# Shaping a Minibinder to the Helices of a Polyhydroxyalkanoate Synthesis Regulator

A phenylalanine near the very start of the chain marked one edge of the binding site on this target, a polyhydroxyalkanoate synthesis regulator from Desulfocapsaceae. Beyond it ran helices bearing hydrophobic side chains, bordered by charged ones. Every structure and outcome described here was computed, and none was measured.

Target sequence: MFETIKKVAFTGMGLAALTREKAEELSKDLIAKGKLTEQEGEKFVQELIVRAEESKVALKEQTEKIVSSALSKMDLAKAADLQQLKEEIEKLRREIDVLKEHIPPS

Starting binder, a helical protein of 93 residues: SPLARKVLRRGIRILRRLRRLVRAADTPRYRETYLELAFFVFLLTIKATAPSEAERAGDEFLRRAKEADYGDADEVAQIVQDMIDALERILNR

Co-folded model of the target and the binder:
């Protein structure tokens, strides 16, 4: 279903888009406002990074489900082509993860 | 950025493969399934590389996919080609 695919792609990308730079910016802002100590700010950054990693794992699992569902409806004679497609989509997802972890020059 | 360009190139490569699979498919069900995968690849790619454009482009291709005649391989392949063209415009900026 196309609507489900849009929801998965956009929802799964949300927290996974969190970079270390953004997490540090949020932490510094909260420290400046007196909401966190410096030590609490470091823990906050680490917790956000862990949650971003969990979001990447969840997106990977949802990607596998979408691809596997699609493949289950196809002719086994196409198995090699479908396996290559599955591998390429997984590579795309990993490259997106890498892109999101890099900080552009300010 | 080099990383964004790498993501765009892979997304486009996958979409080109899916366009070929749509054209080779012998049933409307397979064409619909290939377009579902193309839509997923497109959304992941555009959201990662041009997020400000993702919602509008996603809504447009969602509408076209829901209205498409999957018995018409050329129509479905053209939807995939238009996804490719959208990503290529981003790549060439």
């Amino acid at each position: 279903m196309f609507e489900t695919i849009k929801k998965v792609a956009f929802t799964g990308m949300g927290l996974a888009a969190l970079t270390r730079e953004k997490a540090e910016e949020l932490s510094k802002d909260l420290i400046a406002k007196g909401k966190l100590t410096e030590q609490e700010g470091e823990k906050f950054v680490q917790e956000l990074i862990v949650r971003a990693e969990e979001s990447k794992v969840a997106l990977k699992e949802q990607t596998e489900k979408i691809v596997s569902s699609a493949l289950s409806k196809m002719d086994l004679a196409k198995a090699a082509d479908l396996q290559q497609l599955k591998e390429e989509i997984e590579k795309l997802r990993r490259e997106i993860d890498v892109l999101k972890e890099h900080i552009p020059p300010s | 950025s080099p990383l964004a360009r790498k993501v765009l190139r892979r997304g486009i490569r996958i979409l080109r493969r899916l366009r070929r699979l749509v054209r080779a498919a012998d049933t409307p069900r397979y064409r619909e399934t290939y377009l579902e995968l193309a839509f997923f690849v497109f959304l992941l790619t555009i959201k990662a590389t041009a997020p400000s454009e993702a919602e509008r482009a996603g809504d447009e291709f969602l509408r076209r996919a829901k209205e498409a005649d999957y018995g018409d391989a050329d129509e479905v392949a053209q939807i995939v080609q238009d996804m490719i063209d959208a990503l290529e415009r981003i790549l060439n900026r």

Each variant was made from the best design so far, called the incumbent, and compared with it. Changes always refer to binder residues.

## 1. L44Y

L44, in the binder's second helix, rested against target A9 and M13. The thing to know about L44Y was that it weakened the predicted interaction, so the starting design stayed. Tyrosine reached target M13, L59, R93 and I96, but binder L37 and F40 lost contacts. The larger ring probably disturbed neighboring packing.

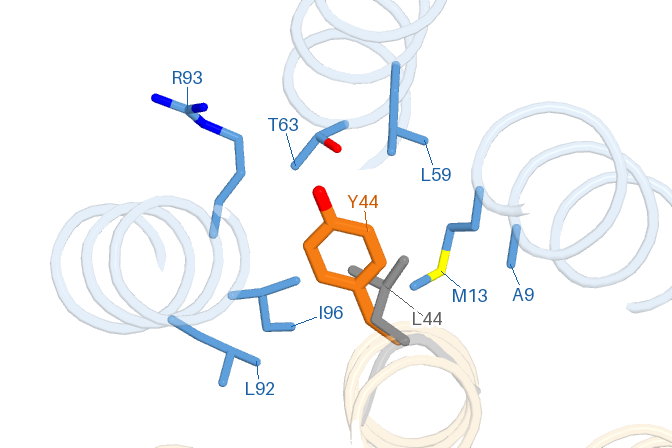
L44Y near target A9, M13, L59 and I96, with the old side chain gray, the new one orange and target residues blue. Here and below, any dashes link polar atoms that lie close in one sampled model; the description keeps to bonds found in a majority of the models.

## 2. K47L

K47, further along that helix, lay against target F10 and M13. In simulations of the complex, the K47L variant was predicted to bind more favorably, and it became the incumbent. Leucine kept both partners and added target A9. It likely suited this hydrophobic patch better than lysine, whose charge is costly to shield from water.

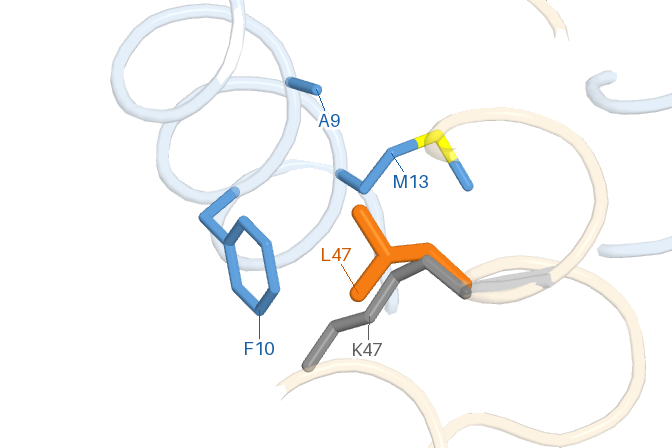
K47L with target A9, F10 and M13.

## 3. L44R and A48K

In the second helix, L44 now touched target M13 and L59, and A48 touched target I96. With L44R and A48K, the binder was expected to bind far worse, and the pair was dropped. Arginine touched only target I96, while lysine met M13 and I96. Both put long, charged side chains among hydrophobic ones, a plausible cause of the loss.

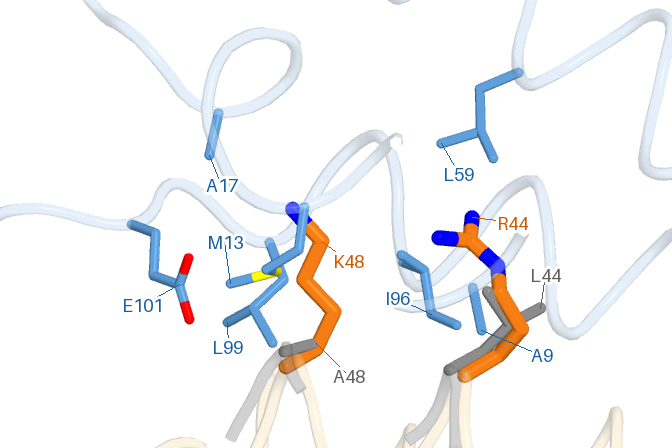
L44R and A48K near target M13, L59 and I96.

## 4. T33V

T33, early in the second helix, contacted target A70 and M74. Here, T33V left predicted affinity about unchanged and was not adopted. Valine retained both contacts and added target K73. The two side chains have similar shapes, and the hydroxyl apparently mattered little.

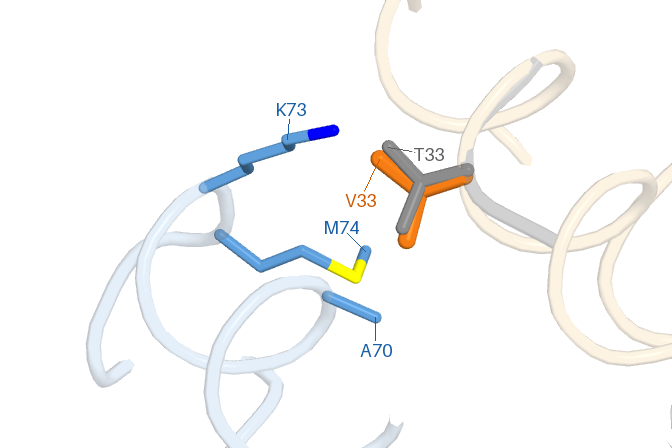
T33V with target A70, K73 and M74.

## 5. A4M, G11D, F39M and L44A

In the first helix, A4 touched target L99 and G11 grazed L92. In the second, F39 covered target F2, I5 and K6, and L44 met M13 and L59. Assessing the four changes together pointed to far poorer predicted binding, and they were discarded. The complex could not be placed reliably, leaving no contacts to interpret. Lost hydrophobic bulk or an aspartate near target L92 might have contributed.

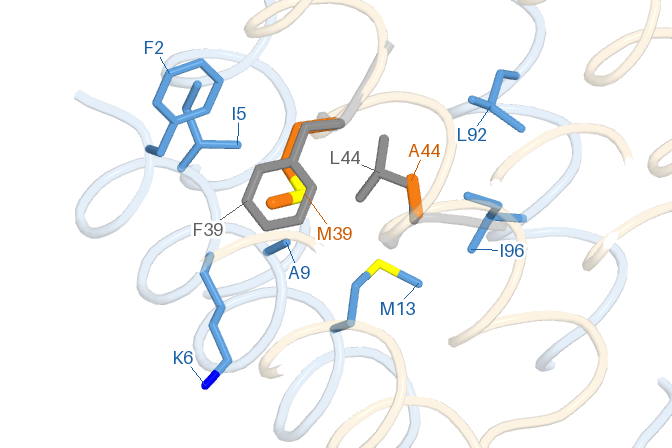
F39M and L44A near target F2, I5, K6 and M13.

## 6. F39L and E55K

F39 lay on target F2, I5 and K6, while E55, in the third helix, only brushed F10. The point about F39L with E55K was that it left the modelled interaction much as before, so the incumbent stood. Leucine held target F2 and I5 but lost K6, and lysine remained marginal. An aromatic ring seemed dispensable at position 39.

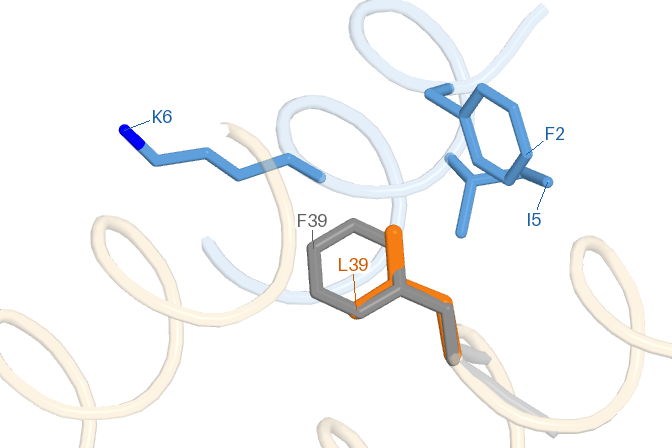
F39L with target F2, I5 and K6.

## 7. R29E, Y34L, T45V and L47M

Along the second helix, R29 grazed target K73, Y34 touched M74, T45 skimmed L92 and I96, and L47 met A9, F10 and M13. The modelled variant bound less favorably and was set aside. Glutamate stayed peripheral and valine settled against target L92, but leucine lost target M74 and methionine lost A9. Those losses may have outweighed the gains, though no single change could be blamed.

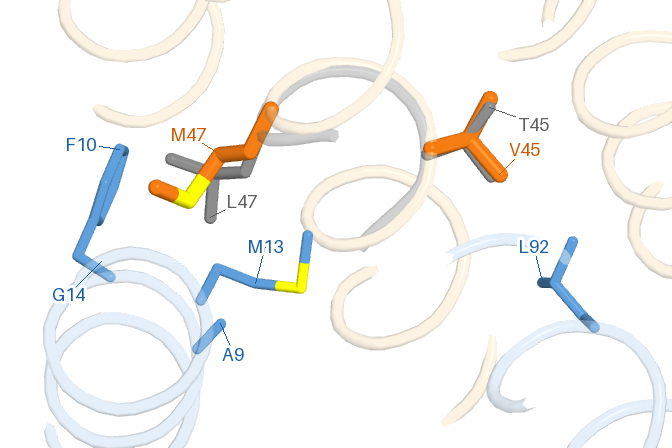
L47M and T45V near target A9, F10, M13 and L92.

## 8. I14L, L18F, L35S and E36D

In the first helix, I14 contacted target E88, I89 and L92, and L18 contacted L85. In the second, L35 touched target F2, while E36 touched M1, F2 and I5 and paired with K73. Given these changes, the binder was predicted to bind worse, so none was kept. Phenylalanine held target L85, but leucine lost I89, serine scarcely reached F2, and the shorter aspartate lost the salt bridge. Several small losses probably added up.

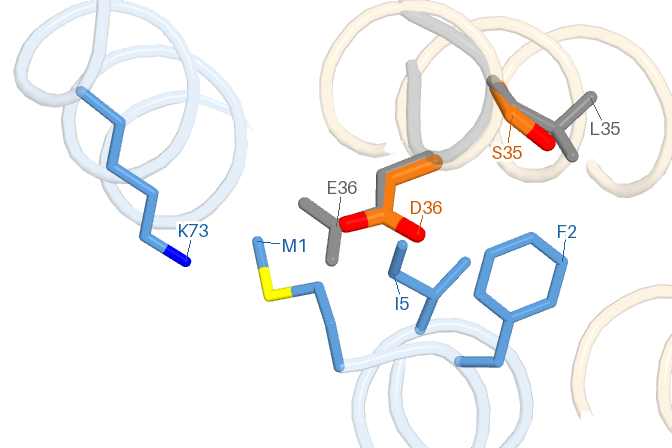
E36D and L35S with target M1, F2, I5 and K73.

## 9. E55R

E55 sat at the interface's edge, just within reach of target F10. E55R kept computed affinity about level and was not retained. Arginine lay more fully against target F10, evidently to little effect.

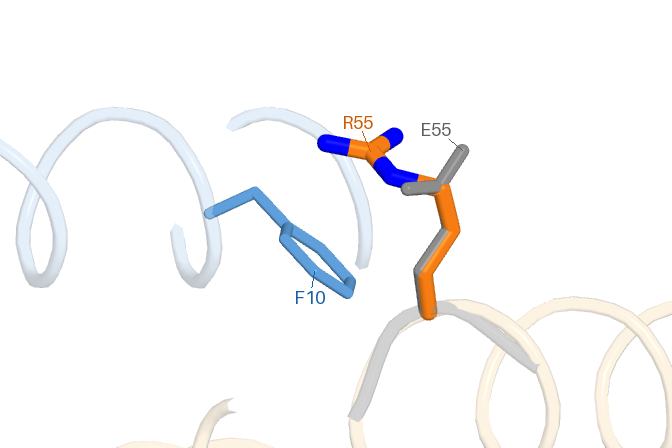
E55R beside target F10.

## 10. R23E, Y30H, T33I and L62E

R23, in the first helix, had no lasting partner. Y30, in the second, touched target M74 and hydrogen-bonded to D75. T33 met target A70 and M74, and third-helix L62 met F2 and E3. The calculations predicted essentially unchanged binding, and the incumbent remained. Histidine lost target D75, isoleucine added K73, and E62 left F2, pairing with target K6 while sitting near the like-charged E3. Gains and losses may have cancelled.

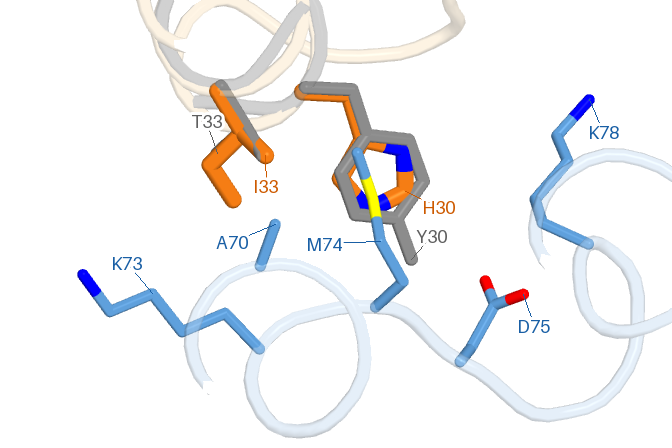
Y30H and T33I near target A70, K73, M74 and D75.

## 11. Y30E and E55R

Y30 contacted target M74 and D75, and E55 had only a glancing contact with F10. What mattered about Y30E with E55R was that it strengthened the predicted interaction, and both were carried forward. E30 gave up the hydrogen bonds but formed a salt bridge with target K78, as did binder D26. R55 lay on target F10, near the like-charged K6. Since E55R alone had been neutral, the new acidic pairing was the likelier cause.

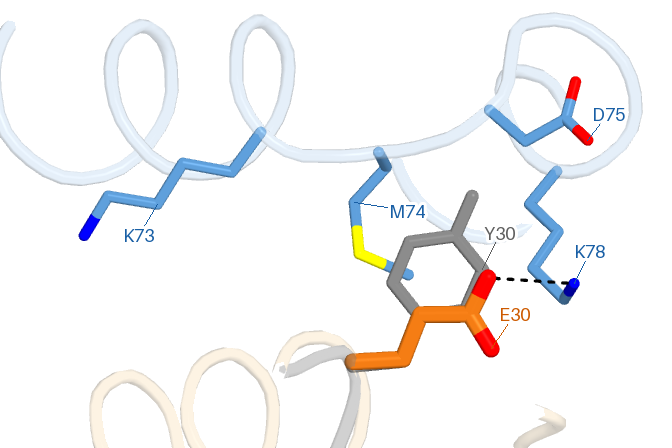
Y30E with target K73, M74, D75 and K78.

## 12. E36Q, V41I, L47K and A48L

In the second helix, E36 paired with target K73, V41 touched I89, L47 covered A9, F10 and M13, and A48 met I96. In simulations, this variant was predicted to bind far less favorably, and it was rejected. Glutamine lost the salt bridge and lysine lost target A9, undoing the earlier K47L change. Isoleucine added target L92, and leucine added M13, L99 and K100. The restored charge and possible crowding at position 48 may have outweighed these extra contacts.

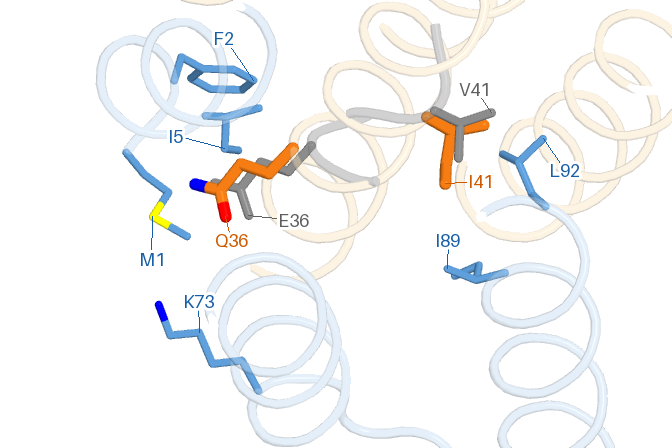
E36Q and V41I near target F2, K73, I89 and L92.

## 13. T33V

T33 still touched target A70 and M74 in the newer incumbent. With T33V, the binder was expected to bind equally well, and threonine stayed. Valine again added target K73, apparently too minor a contact to matter.

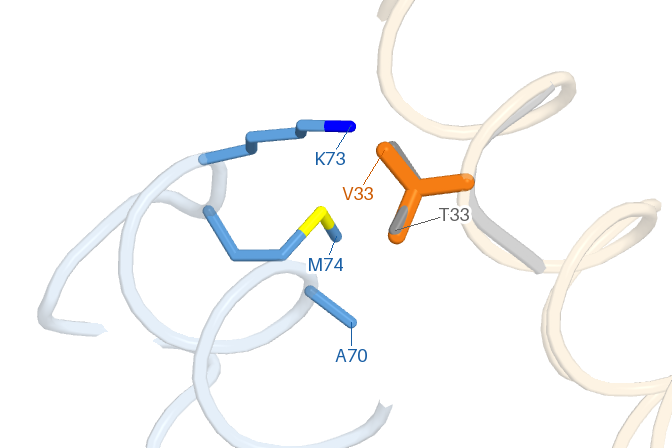
T33V beside target A70, K73 and M74.

## 14. G71D and A86E

Neither G71, in a binder loop, nor A86, in the fourth helix, consistently touched the target. Together, G71D and A86E left predicted affinity about the same and were not kept. Neither acid found a partner, presumably because both lay outside the interface.

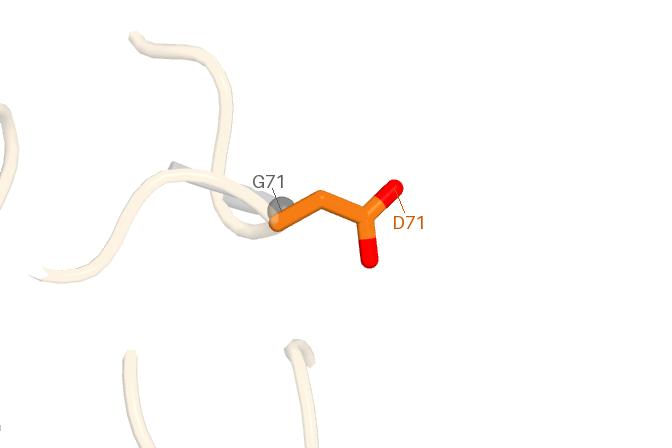
G71D, with no target residue close enough to be drawn.

## 15. T33V, L37M, T49L and Y70W

In the second helix, T33 touched target A70 and M74, L37 touched A70, and T49 grazed L99. Y70, in a loop, lay on target F2. Evaluating this set indicated better predicted binding, and it became the incumbent. Positions 33, 49 and 70 kept their partners. Methionine, however, left target A70 for I66, L82, L85 and I89, while binder F40 gained target L59, Q62 and I89. The flexible methionine plausibly fitted between target helices, although it was not tested alone.

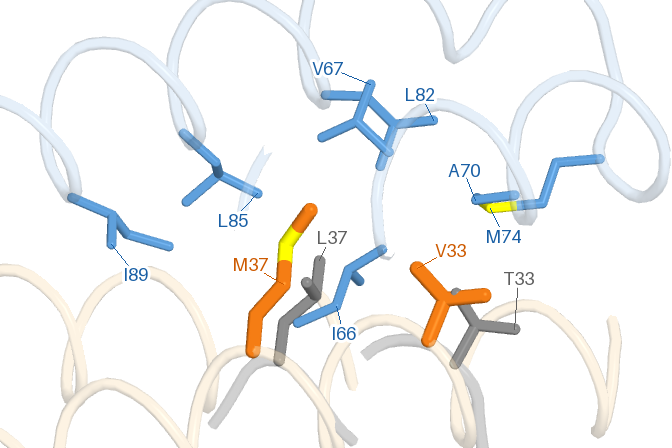
L37M and T33V near target I66, A70, M74, L82, L85 and I89.

## 16. A73V and A86E

A73 and A86, both in the binder's fourth helix, had no stable target contacts. The notable thing about A73V with A86E was that it left the computed interaction much the same, so neither was adopted. Both new side chains also stayed clear of the target.

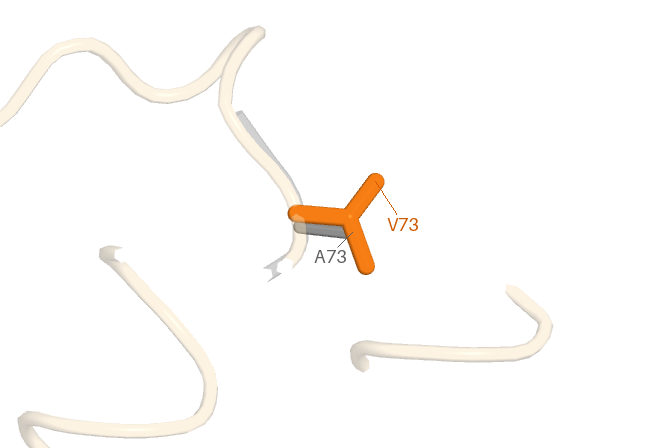
A73V, with no target residue near enough to appear.

## 17. E30R and M37L

E30 touched target M74 and paired with K78, while M37 nestled among I66, L82, L85 and I89. The modelled variant bound less favorably, and the incumbent held. Arginine paired with target D75 but approached the like-charged K78, which lost its bridge to binder D26. Leucine fell back to target A70. Repulsion, reduced packing or both could explain the result.

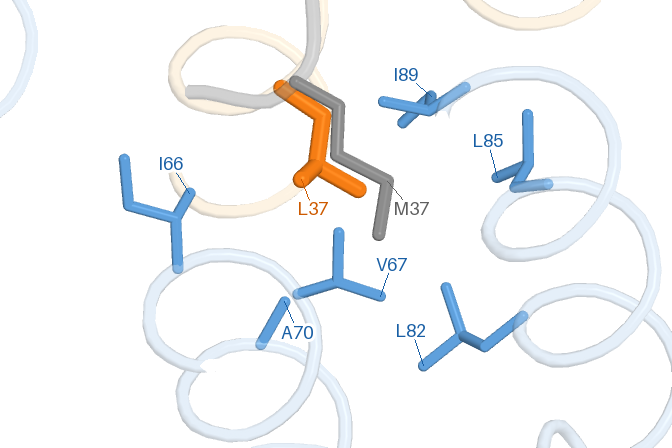
M37L near target I66, A70, L82, L85 and I89.

## 18. I14W

I14, in the first helix, fitted against target E88, I89 and L92. With I14W, the binder was predicted to bind far worse, so isoleucine stayed. Tryptophan hydrogen-bonded to target E88 and touched Q84 and L85, but abandoned I89 and L92. Binder L21 and Y34 also lost target L85. The ring was probably too large for the space.

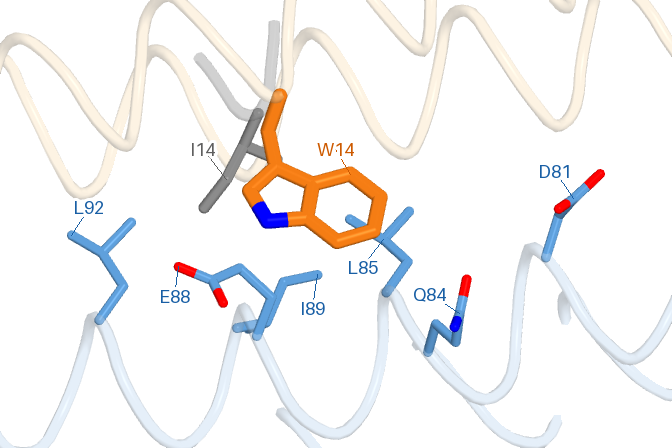
I14W near target Q84, L85, E88, I89 and L92.

## 19. A86E

A86, in the fourth helix, had no regular target partner. On its own, A86E kept predicted affinity about unchanged and was not retained. Glutamate made no steady contact either, consistent with the earlier variants containing it.

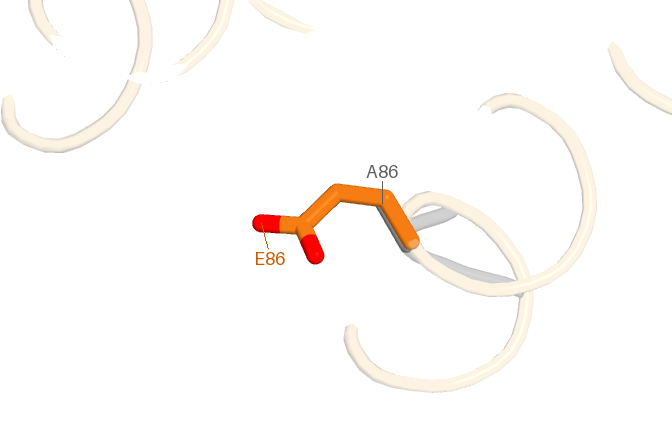
A86E, with no target residue within drawing range.

## What the target favored

The best design was variant 15, which carried Y30E, T33V, L37M, K47L, T49L, E55R and Y70W. It was predicted to bind far better than the starting design, with a confidently modelled interface.

Final sequence: SPLARKVLRRGIRILRRLRRLVRAADTPREREVYLEMAFFVFLLTILALAPSEARRAGDEFLRRAKEADWGDADEVAQIVQDMIDALERILNR

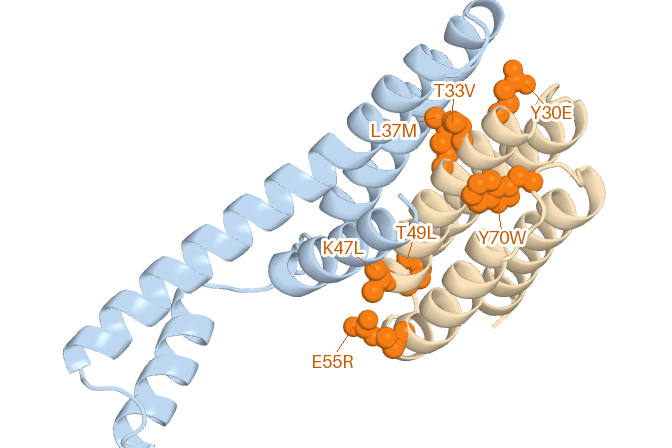
The final complex, with the target pale blue, the binder pale orange and side chains that differ from the start as orange spheres.

The predictions favored hydrophobic side chains of the right size along the binder's first two helices. These included leucine at 47 against target A9, F10 and M13, leucine at 44 against M13 and L59, and isoleucine at 14 against I89 and L92. Methionine at 37 and alanine at 48 also belonged here, on evidence from combined changes. Binder F40 and L43 completed this core, while L35, F39 and W70 helped enclose target F2.

At the rim, the predictions favored acids at binder positions 26 and 30 facing target K78. Binder R10, D59 and K66 supplied further salt bridges, though these were never varied. Positions 33 and 55 were tolerant, and changes at 71, 73 and 86 made little difference.

The features to avoid were large rings at binder positions 14 and 44, and positive charge at 47 and probably at 30, 44 and 48. Added contacts did not ensure better predicted binding when they came at the expense of existing hydrophobic packing.